A helical minibinder against an NlpC/P60 domain-containing protein

The surface this binder covers, on an NlpC/P60 domain-containing protein from Bacillota, is made mostly of loops, where leucines and a tryptophan lie among arginines and exposed backbone groups. The binder, 75 residues long, meets it with two helices and their connecting loop. Every structure here is a model, and every verdict on binding is a prediction drawn from the modelled interface, not a measurement.

Target sequence: MTNKEFIQKLLNTLNYKTVYMWGTFGSPVTKKIIEEKAKQYPSWYTDAMKEFLYKLIDQNYFAFDCVGLIKGILWGWNGDPTKAHGGARYNSNGVPDLSADKLIERCNPTTDFTKIVPGAIVWLRGHVGTYIGDGRVIECTPAWKNGVQITICLNVYPDNRLDKARLWVKHGKLPYVKYKE

Starting binder: MSKQKRRTVIKVYKLMQEEFIDDFDAEEIQRIFDKLVEKAEKVDESGKTDLELYLIFVGFAFELRAEALKEKAKR

Here is the predicted structure of the unmutated complex.
Amino acid sequence: MTNKEFIQKLLNTLNYKTVYMWGTFGSPVTKKIIEEKAKQYPSWYTDAMKEFLYKLIDQNYFAFDCVGLIKGILWGWNGDPTKAHGGARYNSNGVPDLSADKLIERCNPTTDFTKIVPGAIVWLRGHVGTYIGDGRVIECTPAWKNGVQITICLNVYPDNRLDKARLWVKHGKLPYVKYKE
Amino acid sequence: MSKQKRRTVIKVYKLMQEEFIDDFDAEEIQRIFDKLVEKAEKVDESGKTDLELYLIFVGFAFELRAEALKEKAKR
Repeated sequence: MTNKEFIQKLLNTLNYKTVYMWGTFGSPVTKKIIEEKAKQYPSWYTDAMKEFLYKLIDQNYFAFDCVGLIKGILWGWNGDPTKAHGGARYNSNGVPDLSADKLIERCNPTTDFTKIVPGAIVWLRGHVGTYIGDGRVIECTPAWKNGVQITICLNVYPDNRLDKARLWVKHGKLPYVKYKE
Repeated sequence: MSKQKRRTVIKVYKLMQEEFIDDFDAEEIQRIFDKLVEKAEKVDESGKTDLELYLIFVGFAFELRAEALKEKAKR
């Protein structure tokens, strides 16, 4: 998959209703997944968080976390609501199940954002997104609108507005994507 | 927001990412930063040096940190 194809698949997720859920990589939002993830990650799935998520059951939402968006796409997510992970196949396509912090280590990262290319991973401790060019990042975050959204990369576009904006620490190329210009 | 305020608030964001990491995750730090931006918009920077403005915004960031810790303790 080229970086252009990777970006296009990420942008396609904006045609769906999405929400941030810790530990997910493209599942439809169901009672089952909420309760399973709450058992795995009880500190993130507070009573208030579960109450919010229960309102999204049967509303055609798909759930990702930050790195889960990236892994979900690389694992073949296609927005199929009949599939447990929206079409993604866990650990497939030679892509390991890594945390955000472990994934960036595989990307030969740099702090020099003058070298960033479209399709590169952008990282700060505990959070990742994908640079899509033109000072923009696509990421799944509970911030702002909650879910998959386009945000401002202040490292590249410091003169833009500061709402829906992040200052990233590192970026790097995914070893699972072919970077072409 | 003026260019001076913008570059100053970005410097404080870098500080926050380094100094608040023991108490807050990335999304909590982002919420605090968004509130810092709101407070910074209201400041009249006329006649202020970059250092004076930086110290004002650092003060806002630590004030907001204290408020967020109080809110977190109630949960």

The binder's first helix runs along target residues L154 to L167, its connecting loop rests on target R125, and its second helix faces target T141, P142, W144 and R166. Each step swaps binder residues in the working design, the best found so far, and is judged against it.

Step 1 combines R6N, Q17T and V37M, and is classed as strongly reducing predicted affinity. The originals form hydrogen bonds to the target backbone at N160 and L167 and pack against its L162. The variant has no reliable modelled placement, so the loss cannot be traced to one swap. The working design stands.

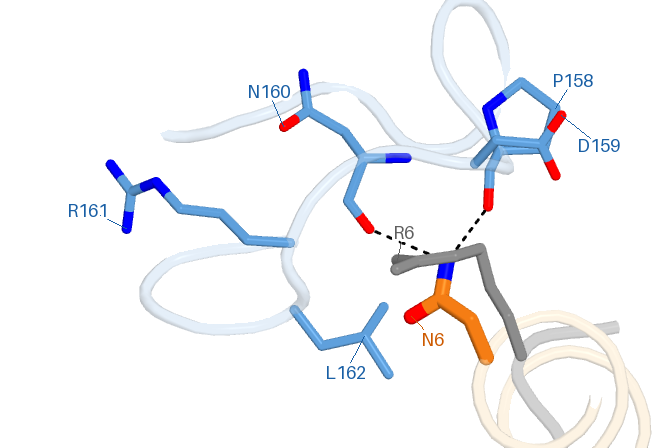
R6N beside target D159, N160 and L162, with the old side chain gray, the new one orange and target residues blue. In every panel, a dashed line is a polar contact in that particular model; only those that persist from model to model count as bonds in the text.

Step 2 makes A26E, and predicted binding drops. Where alanine only grazes the target, glutamate packs against its L124 and H127 and forms a salt bridge with its R166. But binder E27 loses its own bridge to R166 and its hydrogen bond to target T141, while binder Q30 lets go of the target's A165 backbone. The new acid seems to compete with its neighbor, and it is discarded.

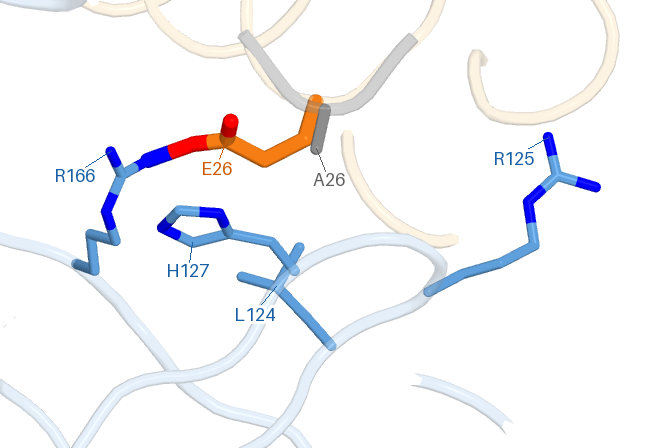
A26E among target L124, R125, H127 and R166.

Step 3 brings V9I, E27D and Q30F, which together rank far below the working design in predicted binding. Binder E27 and Q30 supply hydrogen bonds around target R166. Aspartate has less reach and phenylalanine cannot make such bonds, but these remain suspicions, since the model finds no convincing pose. None is kept.

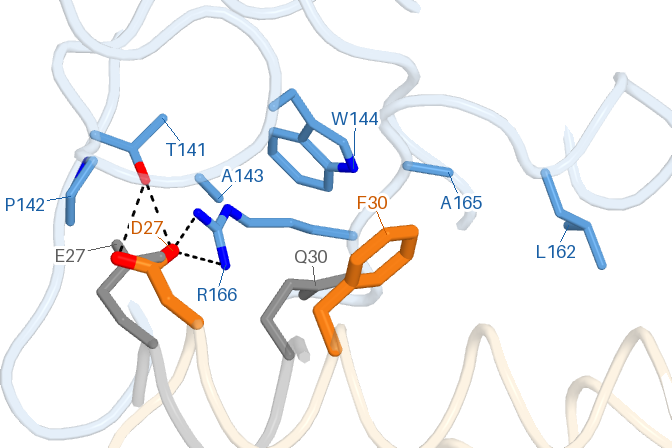
E27D and Q30F near target T141, W144, A165 and R166.

Step 4 makes Q17E alone, and the predicted interaction is greatly weakened, with no dependable pose. Glutamine forms a hydrogen bond to the backbone of target L167. Glutamate has nearly the same shape but cannot donate a hydrogen bond, and it brings charge beside a leucine; either may explain the loss. Q17 stays.

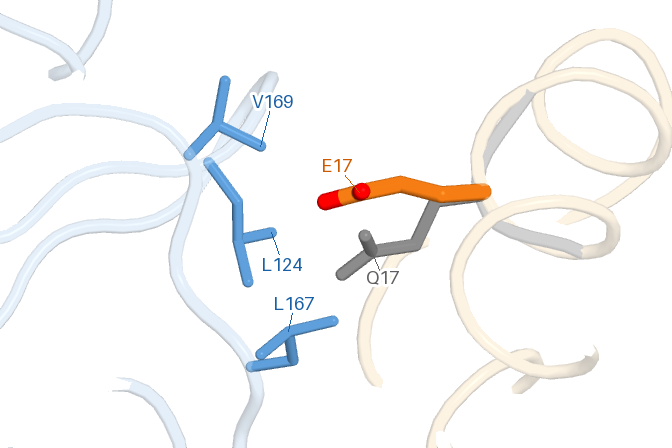
Q17E near target L124, L167 and V169, with the variant laid onto the earlier design's pose.

Step 5 pairs I21K with E27R, and this form is predicted to perform far worse than the working design. Binder I21 lies against target R125, and binder E27 pairs with target R166. Both swaps therefore put positive charge by an arginine. Repulsion is plausible, though no trustworthy pose emerges to show it, and both are dropped.

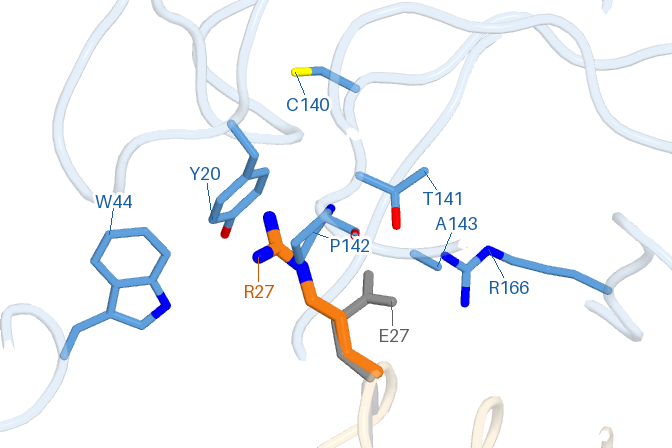
E27R near target T141, P142 and R166, with the variant laid onto the earlier design's pose.

Step 6 makes A26V, which is classed as enhancing predicted affinity. Valine packs against target L124 and H127, as glutamate did, but leaves the bonds of binder E27 intact. The backbone of binder I21 also gains a hydrogen bond to target R125, although binder Q30 stops packing on target R166. Modest, uncharged bulk appears to suit this spot, and V26 enters the working design.

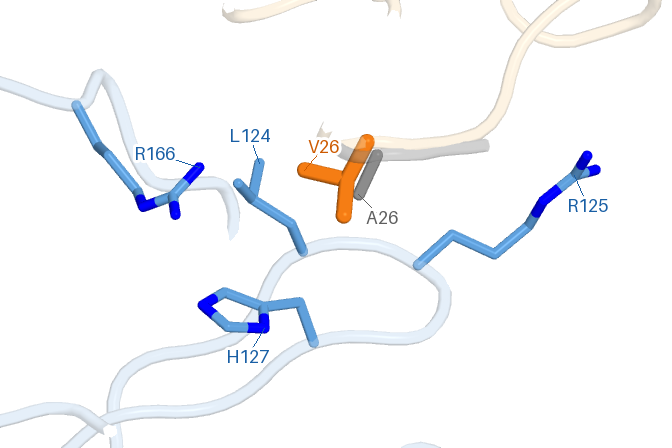
A26V among target L124, R125, H127 and R166.

Step 7 combines D34E and S46E, and predicted binding rises. Either acid at 34 forms a hydrogen bond to target W144, while position 46 has no lasting target contact before or after. Binder K14 picks up packing against target L167. The longer acid may reach the tryptophan more comfortably, but the swaps are not separated, and both are carried forward.

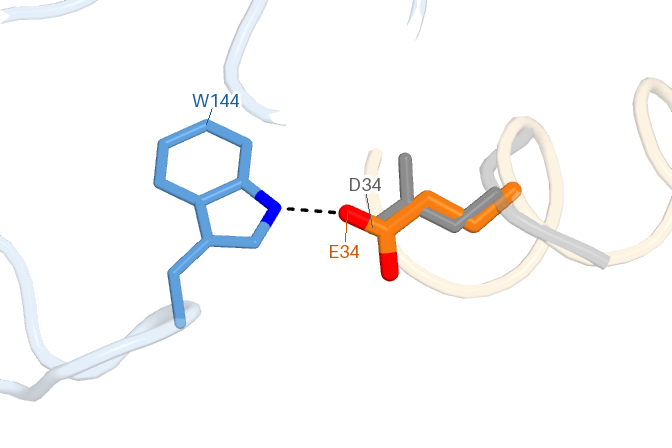
D34E beside target W144.

Step 8 makes V9E and E34D, and the variant ranks far lower for predicted binding. Aspartate keeps the bond to target W144. Position 9 goes from brushing target L162 to no stable contact, while binder M1 and I10 lose their packing on L162 and binder R6 its packing on target D159. A charge near this leucine may unsettle the first helix, though V9E is not tested alone. Neither swap is retained.

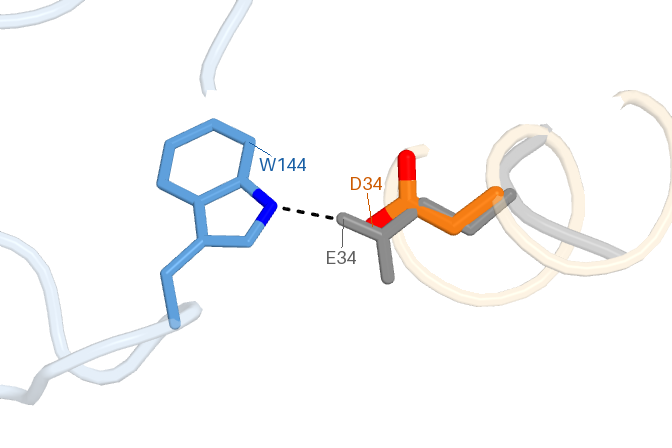
E34D beside target W144.

Step 9 brings R6Q, Y13L and T49S, and the predicted interaction is strengthened. Glutamine gives up packing on target D159, keeps the contacts with N160 and L162, and adds a hydrogen bond to the P158 backbone. Leucine touches only target L167, whereas tyrosine also reached L154 and R166. Position 49 stays clear of the target, and binder Q30 loses its hydrogen bond to target R166. The added backbone bond may help, but the credit belongs to the group, which joins the working design.

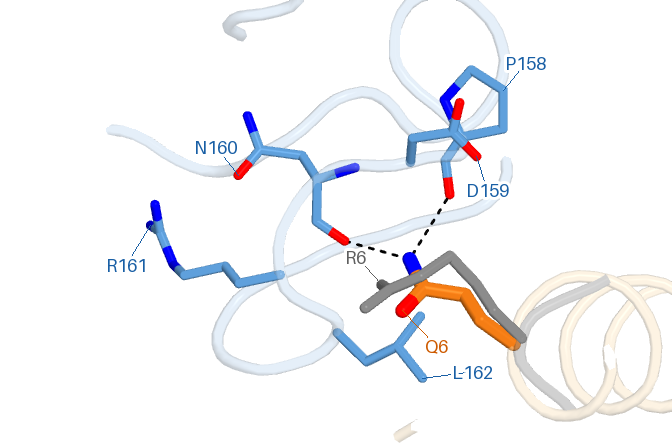
R6Q beside target P158, D159, N160 and L162.

Step 10 pairs Q6M with E27D, and predicted performance falls far below that of the working design. Methionine packs against target D159 and L162 but loses the backbone bonds to P158 and N160. Aspartate keeps glutamate's contacts with target T141, P142 and R166, and also touches A143. The missing bonds are the visible cost, although the shorter acid may contribute too. Both are set aside.

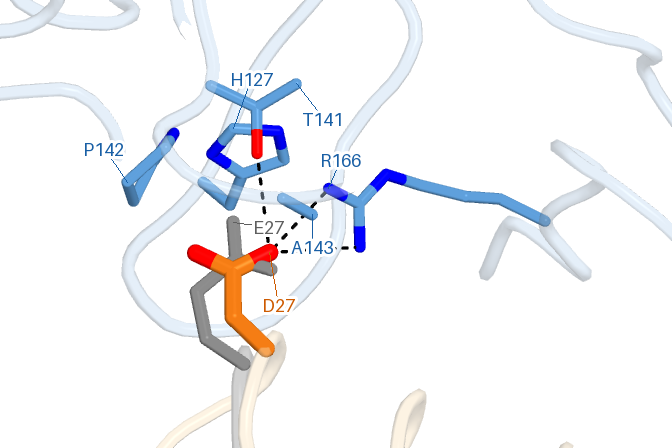
E27D near target T141, P142, A143 and R166.

Step 11 makes I21M and V37I, and is classed as roughly neutral for predicted affinity. Position 21 still packs on target R125, and position 37 on target L162. These contacts seem to tolerate one nonpolar side chain in place of another. The working design is unchanged.

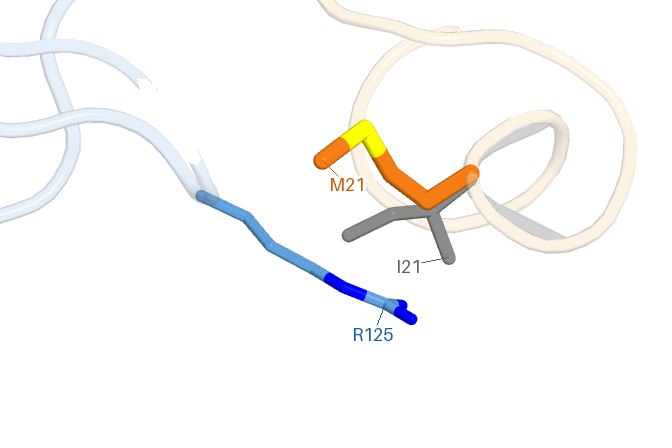
I21M against target R125.

Step 12 combines Q6R and V26A, and predicted binding drops. Arginine bonds to the target backbone at D159 instead of P158 and N160, alanine gives up the packing on target L124 and H127, and binder M1 leaves target L162. This agrees with step 6 but cannot show what arginine alone does. Q6 and V26 remain.

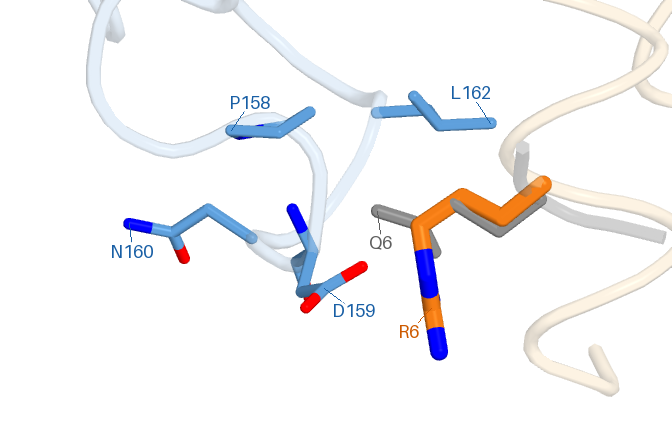
Q6R beside target P158, D159, N160 and L162.

Step 13 makes V26A and E27G, which rank far beneath the working design in predicted binding. Alanine again only skims target L124 and H127, and glycine loses the contacts with target T141, P142 and R166. Glycine also tends to destabilize helices. The fall is steeper than in step 12, suggesting that the acid matters, and neither swap is kept.

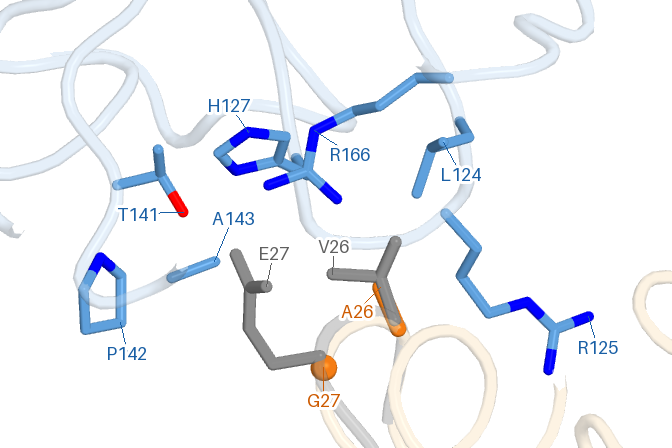
V26A and E27G near target L124, H127, T141, P142 and R166.

Step 14 pairs I10R with D22Q, and the predicted interaction is much weakened. Isoleucine nestles among target L154, P158, L162 and L167. Arginine gains a salt bridge to D159 and a bond to the P158 backbone but loses L162 and L167, and binder K14 also leaves L167. Binder Q6 adds a bond to the target's D159 backbone, while position 22 loses a faint touch on target R125. The new polar bonds apparently cannot repay the lost packing, and both swaps are dropped.

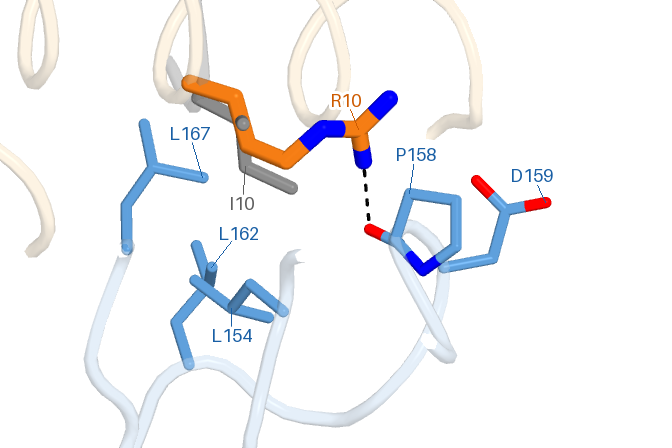
I10R among target L154, P158, D159, L162 and L167.

Step 15 makes D22Y, and this form is predicted to perform about as well as the working design. Aspartate hardly reaches target R125, and tyrosine makes no persistent contact. Position 22 thus seems peripheral, which points toward I10R as the cause of the previous loss. D22 stays.

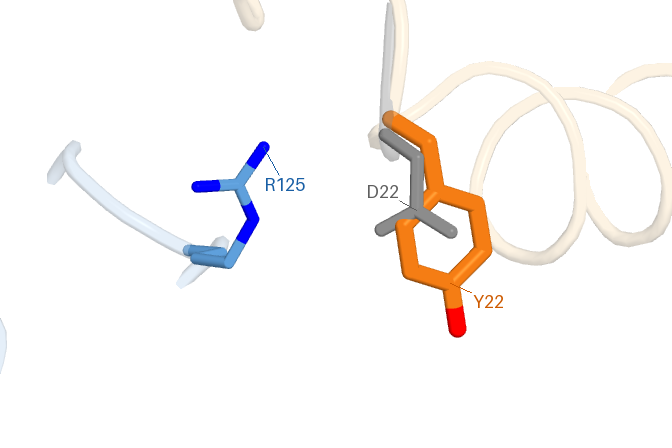
D22Y near target R125.

Step 16 combines K14Y and E27F, and is classed as sharply reducing predicted affinity. Tyrosine packs on target L167 as lysine does. Phenylalanine lies against target Y20, H127 and P142 but forfeits the hydrogen bond to T141 and the salt bridge to R166, the likelier source of the loss. Neither is adopted.

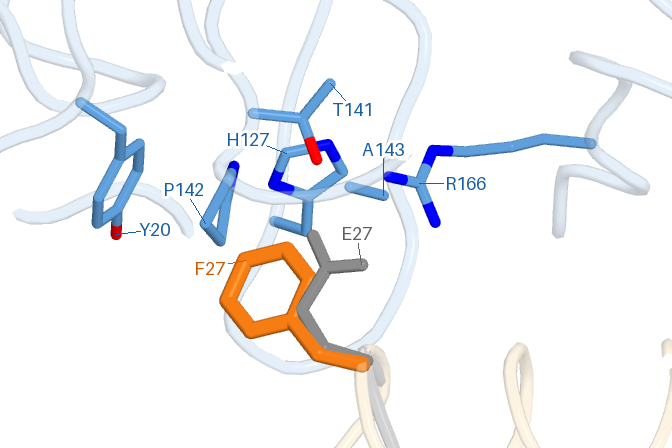
E27F near target Y20, H127, T141, P142 and R166.

Step 17 makes Q6H, and predicted binding stays about level. Histidine preserves the bonds to the target backbone at P158 and N160, and packs on D159 as well as L162. Unlike methionine, it can donate a hydrogen bond, which probably lets it stand in for glutamine. Q6 is retained.

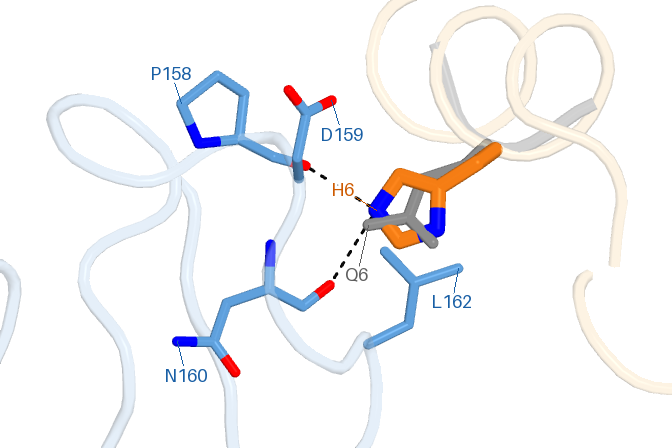
Q6H beside target P158, D159, N160 and L162.

The best design overall is that of step 9, carrying R6Q, Y13L, A26V, D34E, S46E and T49S. Its interface is confidently modelled, and its predicted binding is far better than that of the starting binder.

Final binder: MSKQKQRTVIKVLKLMQEEFIDDFDVEEIQRIFEKLVEKAEKVDEEGKSDLELYLIFVGFAFELRAEALKEKAKR

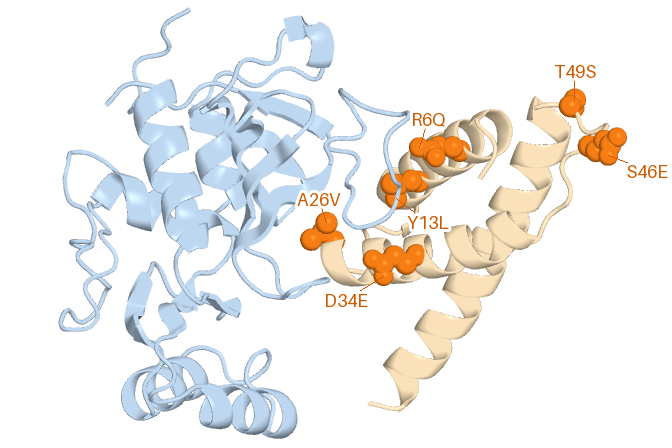
The final complex, with the target pale blue, the binder pale orange and the side chains that differ from the start as orange spheres.

On the binder's first helix, the predictions favor glutamine or histidine at 6 for the target backbone at P158 and N160, isoleucine at 10 among the target's leucines, and glutamine at 17 for its L167 backbone. Binder L13 and K14 add packing on L167. Nonpolar side chains at 21 and 37 suit target R125 and L162.

On the second helix, they favor valine at 26 against target L124 and H127, and glutamate at 27 for target T141 and R166. Every variant that replaces E27 fares far worse, though each carries other swaps. Binder Q30 and E34 complete the contact with target W144 and the A165 backbone. The predictions argue against an acid at 17 or 26 and, less directly, against an acid at 9 or a positive charge at 10 or 27. On this surface, a new salt bridge is not expected to pay if it displaces established packing or hydrogen bonds.